Biochemist: The target is the intracellular sulfur oxidation protein DsrF from Moorella: MVLIPSAPYGTAAMVEGYRYAIGMASLEVDTTVVLLDDGVWAVYPGQNPKALQMKSLGEAFASIEDMGVKLLVSRESLEERGIPEDKILAGRVVDRAGLGEALAGAEGIIQF

The starting binder is an antibody Fv, numbered sequentially along each chain: VH: QITLKESGPTLVKPTQTLTLTCTVSGFSLKKYSVHWIRQPPGKALEWLGVIWFNGKAKYNAAFMSRLTITKDNSKNQVVLTMNNMDPVDTATYYCARGETGPFRLKYWGQGTLVTVSS VL: DIQMTQSPSSLSASVGDRVTITCKASQDVFYLLAWYQQKPGKAPKLLIYDATTRETGVPDRFSGSGYGTDFTFTISSLQPEDIATYFCQQALFTPVTFGQGTKLEIK

Structure prediction before any mutation:
């Protein structure tokens, strides 16, 4: 499991997590990425017209799902930031209980 | 030894459909993705699309209306089909294997020049 | 789409010279930048990936640096076999895009 609590821009942490997940999937490891805290901004396109014209990390994460990587997005993190669940670009929204179940089932966890 | 080789027609008339086959050896198409890239004479490389190891394809939006990529894992073949060819599609066509980073392209075929002309 | 702009378009240098080629991305691609060498009639050869990492078997005179939008490729001491065209490639967003190339010649 790859945990990404870091904001999508300003540091390389999210991109490092993205690359790690792709590497594990390419090795046929069952891989789940969790976006939580500021990490949830990666899958929200925003309302700024300039930001809507740019490529976003949400498109990169959509490619991960195409490769069979599971992508989970924290409901509580979305709510805290005022992000509507129906506006996210990729991933399955999970609440705290669902995230706890996924963490309990993971054989390995790495945070970025 | 890892190899990829493109095969197909070298001359195509305008409006015809191009079919190219990439035959791979030394690795499994169940484990690695294969990309198609072309290079018009004297110009930059253009990424056309990929077929992921799981069989899903993703296309460059500029070509997706006329482009299909398929594969047969048991035959070690990846097939590019491009409809409605035009002289501007004249290029060398390459297939390449995606590494652990999906757009890291270490192993390439030799390429095949396809000329689109009357 | 992400535009990749290389500079210069062509370059002439002597054996032993330090050669530098730059690449600019039209938006942040972080460290997901590769450099390729292409000789006439041949497929591209991957030299550098992740901006700074040399591929296996690539001589250490080849190096890369940069992050974000501005990247540099360097040949520390030019050799006769380095005559080629060099391309950068961003590896984060689809469609994957390549620079227009820098043709390198020996004086």
């Amino acid at each position: 499991m790859v945990l990404i609590p870091s904001a999508p821009y300003g540091t390389a942490a999210m991109v490092e997590g993205y690359r790690y997940a792709i590497g594990m999937a390419s090795l046929e490891v069952d891989t789940t990425v969790v976006l939580l805290d500021d990490g949830v901004w990666a899958v929200y396109p925003g309302q700024n017209p300039k930001a809507l014209q740019m490529k976003s990390l949400g498109e990169a994460f959509a490619s991960i799902e195409d490769m069979g990587v599971k992508l989970l997005v924290s409901r509580e993190s979305l709510e805290e930031r005022g992000i509507p669940e129906d506006k996210i670009l990729a991933g399955r929204v999970v609440d705290r209980a669902g995230l706890g179940e996924a963490l309990a089932g993971a054989e390995g966890i790495i945070q970025f | 030894q890892i190899t990829l080789k493109e095969s197909g027609p070298t001359l195509v008339k305008p409006t015809q459909t191009l079919t190219l086959t990439c035959t791979v050896s030394g690795f499994s198409l169940k484990k690695y993705s294969v990309h198609w890239i072309r290079q018009p004479p004297g110009k930059a490389l253009e990424w056309l699309g990929v077929i992921w190891f799981n069989g899903k394809a993703k296309y460059n939006a500029a070509f997706m209306s006329r482009l299909t990529i398929t594969k047969d894992n048991s035959k070690n073949q990846v097939v590019l089909t491009m409809n409605n060819m035009d002289p501007v599609d004249t290029a060398t066509y390459y297939c390449a294997r995606g590494e652990t980073g999906p757009f890291r392209l270490k192993y390439w075929g030799q390429g095949t020049l396809v000329t689109v002309s009357s | 789409d992400i535009q990749m702009t290389q500079s210069p378009s062509s370059l002439s240098a002597s054996v032993g010279d330090r050669v530098t080629i730059t690449c600019k991305a039209s938006q942040d691609v972080f460290y997901l930048l590769a450099w390729y060498q292409q000789k006439p009639g041949k497929a591209p050869k991957l030299l550098i990936y992740d901006a700074t990492t040399r591929e296996t078997g690539v001589p250490d005179r080849f190096s890369g640096s940069g992050y974000g939008t501005d990247f540099t490729f360097t040949i520390s001491s030019l050799q006769p076999e380095d005559i080629a065209t060099y391309f950068c490639q961003q590896a984060l967003f689809t469609p994957v895009t390549f620079g227009q190339g820098t043709k390198l010649e020996i004086k």

What does the site look like?

Structural biologist: None of these binders has been made or tested; all structures and outcomes are predictions. The site is mostly helical. The light chain covers target V15, Y18 and L57, and light-chain D50 forms a salt bridge with target R19. Heavy-chain CDR-H2 meets target A25, D66 and M67.

Biochemist: With that as the working design, how does heavy-chain G101→A/P102→L with light-chain F30→Y/Y31→S fare?

Structural biologist: Both heavy-chain residues graze target I22. Light-chain F30 rests against target V15 and L57, and light-chain Y31 against target V15, E16 and R19. The mutant ranks about level, so the working design stays. Heavy-chain L102 settles against target I22, while light-chain S31 only brushes target R19. Gains and losses may cancel.

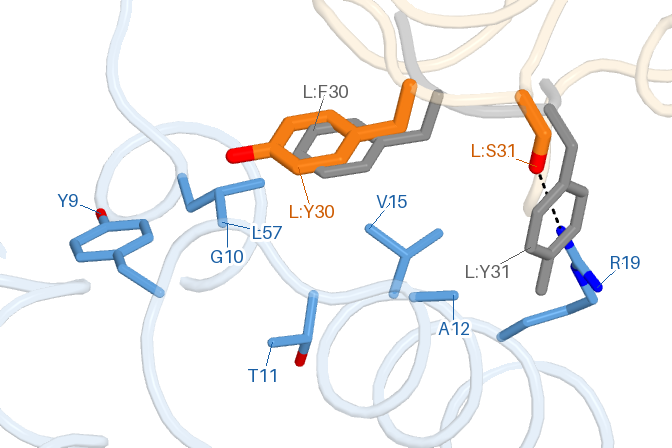
Light-chain F30→Y/Y31→S near target V15, R19 and L57, with old side chains gray, new ones orange and target residues blue. Only one of the repeated predictions is pictured each time, with dashes for its possible hydrogen bonds; some don't hold up in repeat predictions, and the text doesn't count them.

Biochemist: What about light-chain Y31→L/L32→Q?

Structural biologist: Both CDR-L1 residues lie against target V15 and R19. This is a predicted loss. The mutant cannot be placed reliably, so its contacts are unknown, but polar glutamine may suit the target's valine less well than leucine does.

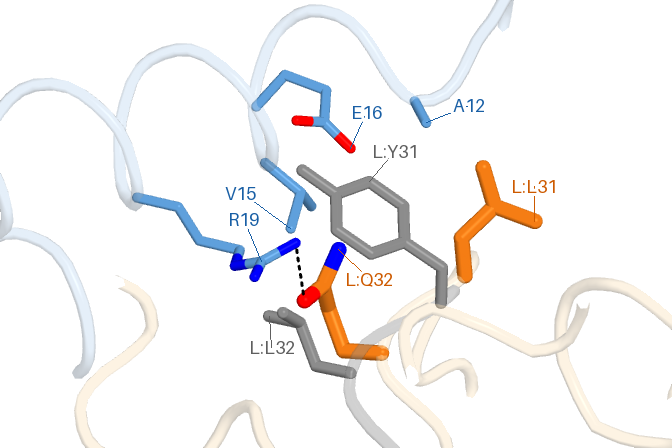
Light-chain Y31→L/L32→Q beside target V15, E16 and R19.

Biochemist: And heavy-chain T100→L with light-chain Y31→L/L92→I/T94→L?

Structural biologist: Heavy-chain T100 skims target I22, G23 and S26. Light-chain Y31 covers target V15, E16 and R19, light-chain L92 meets target Y18, and light-chain T94 has no lasting partner. The combination ranks lower. Its geometry is unresolved, and no single mutation can be blamed.

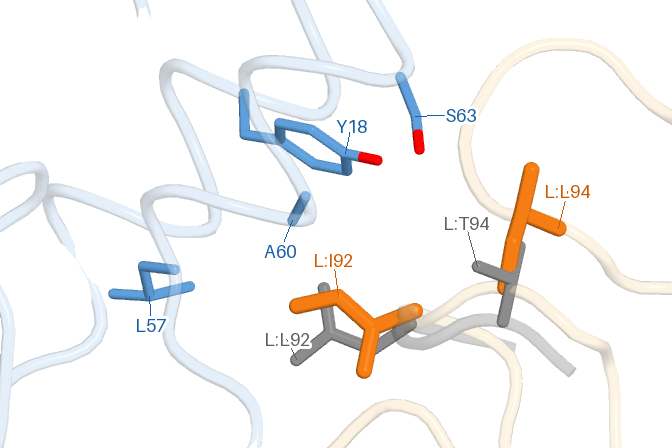
Light-chain L92→I/T94→L near target Y18, A60 and S63.

Biochemist: Suppose it is just heavy-chain T100→V with light-chain L92→I?

Structural biologist: These alter the same glancing threonine and the leucine beside target Y18. The pair ranks worse, with no dependable model of the complex. Both changes are subtle, so the threonine's hydroxyl or the leucine's branching pattern may matter.

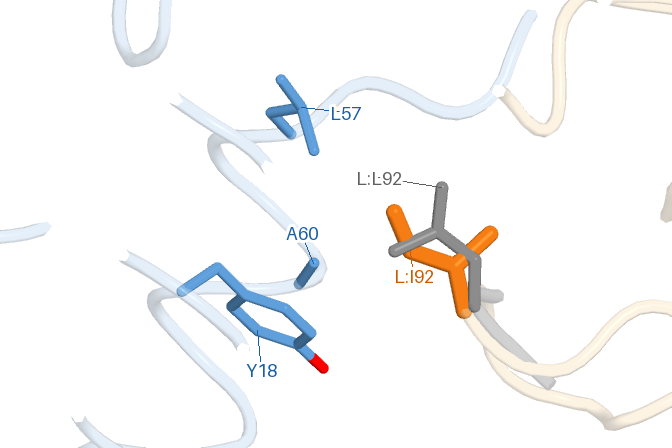
Light-chain L92→I with target Y18, L57 and A60.

Biochemist: What happens with heavy-chain W52→S/K58→L and light-chain F30→P/Y31→F?

Structural biologist: Heavy-chain W52 leans on target M67, heavy-chain K58 just reaches target S63, and both light-chain rings contact target V15. The mutations are predicted to destabilize the complex greatly. The new contacts are uncertain, but losing an aromatic ring from each chain plausibly strips cover from two hydrophobic patches.

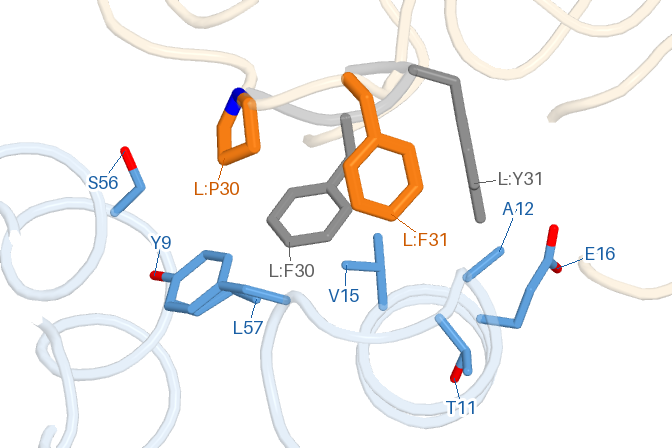
Light-chain F30→P/Y31→F near target V15, E16 and L57.

Biochemist: How about heavy-chain F53→M/N54→H with light-chain F30→L/Y31→D?

Structural biologist: Heavy-chain F53 contacts target A25 and M67, and heavy-chain N54 hydrogen-bonds to the backbone of target D66. The light-chain rings sit on target V15. This set is computed to be unfavorable, and its placement is unclear. One possible cost is repulsion between the new aspartate and target E16.

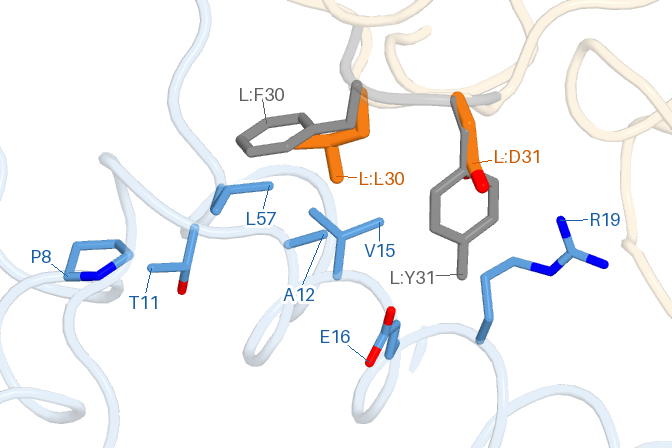
Light-chain F30→L/Y31→D, overlaid on the working design's pose, near target V15, E16 and R19.

Biochemist: And heavy-chain T100→H with light-chain F30→R/L32→V/F93→W?

Structural biologist: Heavy-chain T100 lies loosely by target I22. Light-chain F30 and L32 share target V15, and light-chain F93 meets target S56. The mutant ranks far lower. No trustworthy arrangement emerges, though charged arginine seems a poor match for hydrophobic target V15 and L57.

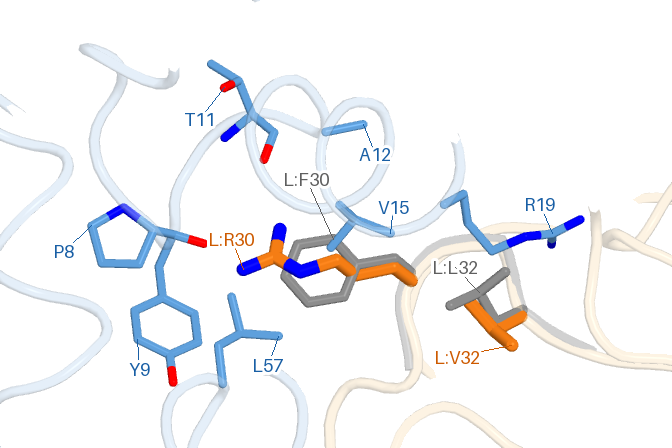
Light-chain F30→R/L32→V, overlaid on the working design's pose, near target V15, R19 and L57.

Biochemist: What of heavy-chain K31→G/F53→M with light-chain Y31→N/L32→V?

Structural biologist: Heavy-chain K31 brushes target S26 and E28, heavy-chain F53 spans target A25 and M67, and the light-chain pair covers target V15 and R19. The result is a predicted loss. The binding mode is unsettled, but smaller side chains may leave these surfaces less well covered.

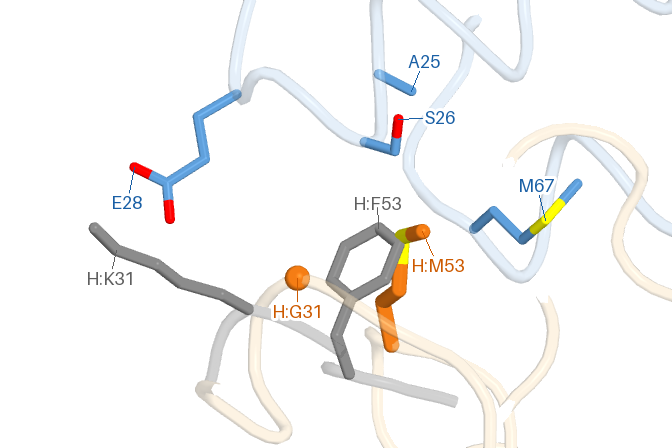
Heavy-chain K31→G/F53→M beside target A25, S26, E28 and M67.

Biochemist: Where does heavy-chain F53→L/N54→S/G101→A with light-chain Y31→T land?

Structural biologist: In order, the old residues touch target A25 and M67, the D66 backbone, I22 faintly, and the patch around E16. It ranks worse. Without a reliable structure, I can only suggest that the lost rings reduce packing, or that serine falls short of the backbone hydrogen bond.

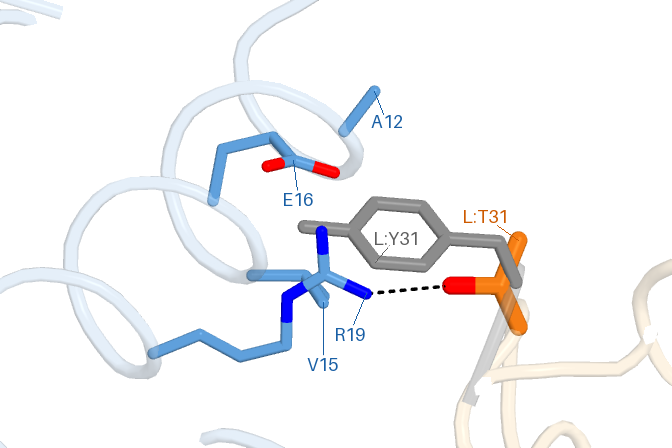
Light-chain Y31→T next to target V15, E16 and R19.

Biochemist: And heavy-chain W52→L with light-chain F30→I/D50→W/F93→W?

Structural biologist: Heavy-chain W52 sits on target M67. Light-chain F30 and F93 meet target L57 and S56 respectively, and light-chain D50 pairs with target R19. The predicted loss is large. The new contacts cannot be assigned, but tryptophan cannot replace the aspartate's charge, which probably contributes.

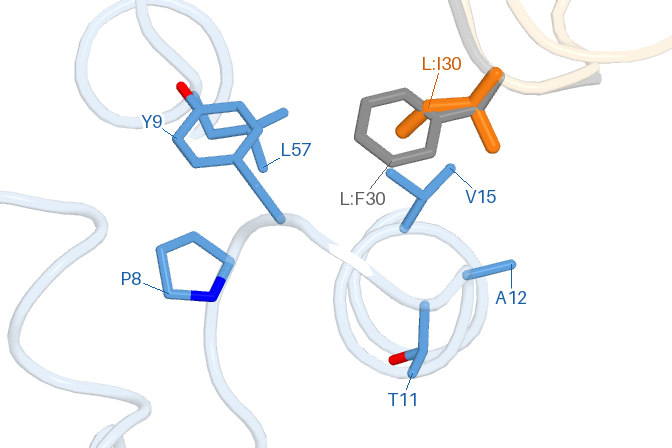
Light-chain F30→I, overlaid on the working design's pose, near target V15 and L57.

Biochemist: What does light-chain D50→M/L92→Y do?

Structural biologist: It replaces the partners of target R19 and Y18, and is computed to be strongly unfavorable, with no clear docking geometry. Both mutants lacking light-chain D50 fall steeply, which points to the salt bridge, although neither isolates it. The working design is still the starting one.

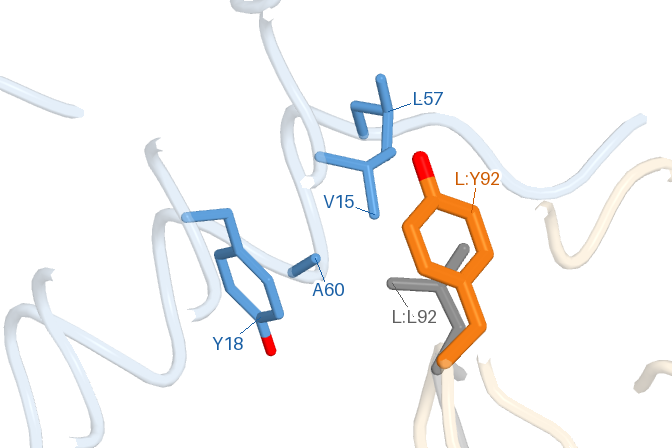
Light-chain L92→Y among target V15, Y18, L57 and A60.

Biochemist: How does heavy-chain K106→G with light-chain F30→Y compare?

Structural biologist: Heavy-chain K106, in CDR-H3, has no persistent target contact, while light-chain F30 lies on target V15 and L57. This mutant ranks higher and becomes the working design. The tyrosine keeps that packing and hydrogen-bonds to the backbone of target P8. Elsewhere, heavy-chain K56 gains a salt bridge with target D66. The added hydroxyl may help, but the glycine could also matter by letting its loop adjust.

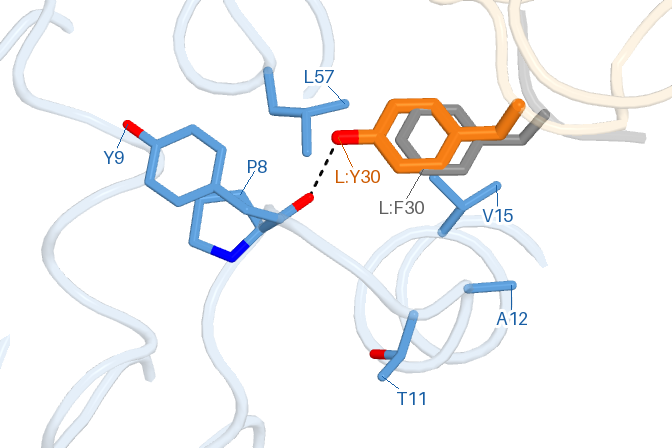
Light-chain F30→Y near target P8, V15 and L57.

Biochemist: What about heavy-chain W52→Y alone?

Structural biologist: In the working design, the tryptophan rests on target D66 and M67. The mutation is predicted to stabilize the complex greatly, and it is carried forward. Tyrosine keeps both partners. Heavy-chain K58 now contacts target D66, heavy-chain F103 reaches target M67, and light-chain Q27 trades contact with target M54 for a hydrogen bond to target S56. Heavy-chain N54 loses a hydrogen bond to the target M67 backbone, and light-chain I2 leaves target K55. The credit belongs to this one mutation, perhaps because a smaller aromatic ring lets neighboring loops seat better.

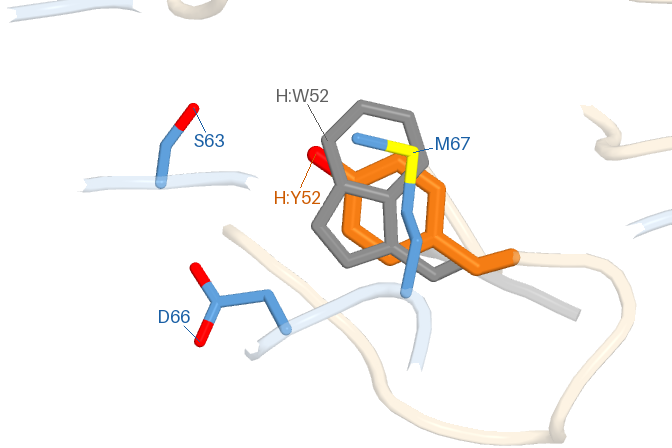
Heavy-chain W52→Y beside target S63, D66 and M67.

Biochemist: And heavy-chain K30→R/K31→H/P102→D with light-chain T94→P?

Structural biologist: Both lysines graze target S26, and heavy-chain K30 also grazes target E28. Heavy-chain P102 lies against target Y18 and I22, while light-chain T94 has no stable contact. This is a predicted gain, and all four mutations join the working design.

Heavy-chain R30 forms a salt bridge with target E28, which heavy-chain H31 also contacts. Target R19 gains a salt bridge from heavy-chain D102, a hydrogen bond from the heavy-chain G101 backbone, and packing from light-chain L32. Light-chain P94 meets target S63. Heavy-chain N54 regains its bond to target M67, though heavy-chain K58 loses its packing against target D66. Better charge pairing is a likely reason, but the individual contributions cannot be separated.

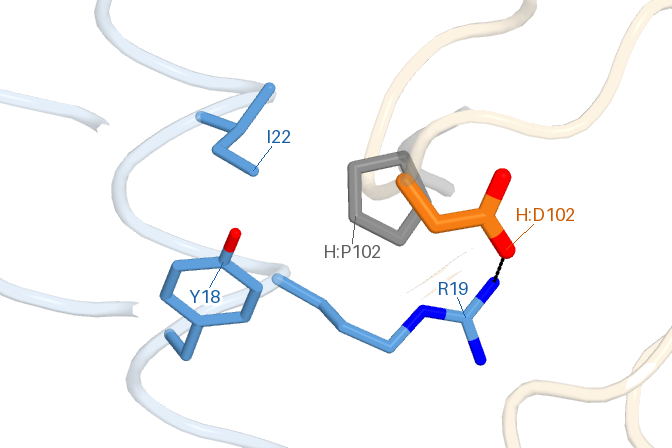
Heavy-chain P102→D with target Y18, R19 and I22.

Biochemist: What follows from light-chain Y31→Q/P94→V?

Structural biologist: The tyrosine covers target V15, E16 and R19 and hydrogen-bonds to that glutamate, and the proline rests on target S63. The mutant ranks far worse and is not kept. Glutamine only skims the tyrosine's partners, and valine finds no steady contact. Heavy-chain G101 loses its bond to target R19, although heavy-chain K58 regains packing against target D66. Lost packing at both mutated sites probably contributes.

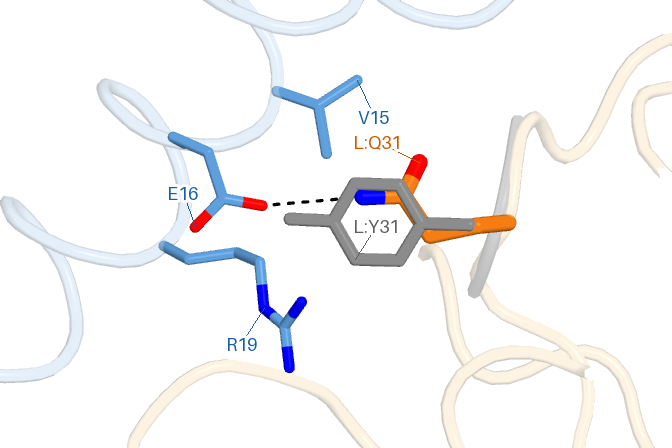
Light-chain Y31→Q facing target V15, E16 and R19.

Biochemist: Which design ranks highest overall?

Structural biologist: The one with heavy-chain K30→R/K31→H/W52→Y/P102→D/K106→G and light-chain F30→Y/T94→P. It ranks far above the start, and its interface is modelled with confidence. Its sequence is: VH: QITLKESGPTLVKPTQTLTLTCTVSGFSLRHYSVHWIRQPPGKALEWLGVIYFNGKAKYNAAFMSRLTITKDNSKNQVVLTMNNMDPVDTATYYCARGETGDFRLGYWGQGTLVTVSS VL: DIQMTQSPSSLSASVGDRVTITCKASQDVYYLLAWYQQKPGKAPKLLIYDATTRETGVPDRFSGSGYGTDFTFTISSLQPEDIATYFCQQALFPPVTFGQGTKLEIK

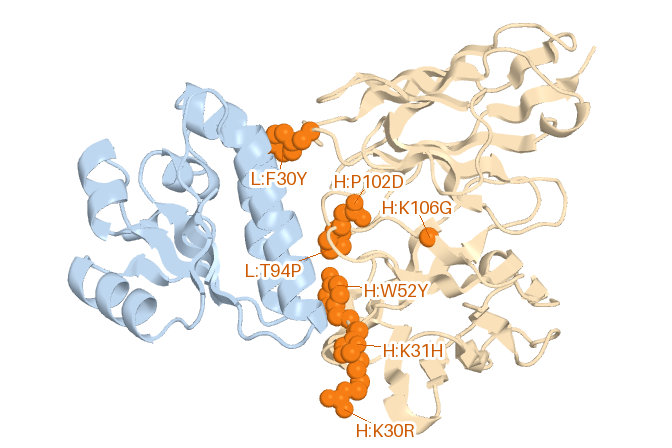
The final complex, with the target pale blue, the binder pale orange and side chains that differ from the start as orange spheres.

Biochemist: So what does this target want from a binder?

Structural biologist: The predictions favor matched charges around hydrophobic packing. Aspartates at light-chain 50 and heavy-chain 102 pair with target R19, despite the like charge of heavy-chain R104 nearby. Arginine at heavy-chain 30 pairs with target E28, and lysines at heavy-chain 56 and 58 with target D66.

Around target M67, they favor tyrosine over tryptophan at heavy-chain 52, the only preference shown by a single mutation, alongside heavy-chain F53, F103 and the hydrogen-bonding N54. Over target V15, they favor light-chain Y30 and Y31, which combine packing with hydrogen bonds, and L32. Nonpolar light-chain L92, F93 and P94 cover target Y18, S56, A60 and S63.

Mostly on the evidence of combined mutations, they argue against removing the charge of light-chain D50, swapping leucine out of light-chain 32 or 92, or replacing the CDR-H2 and CDR-L1 rings with nonaromatic side chains, although serine at light-chain 31 is tolerated in one combination.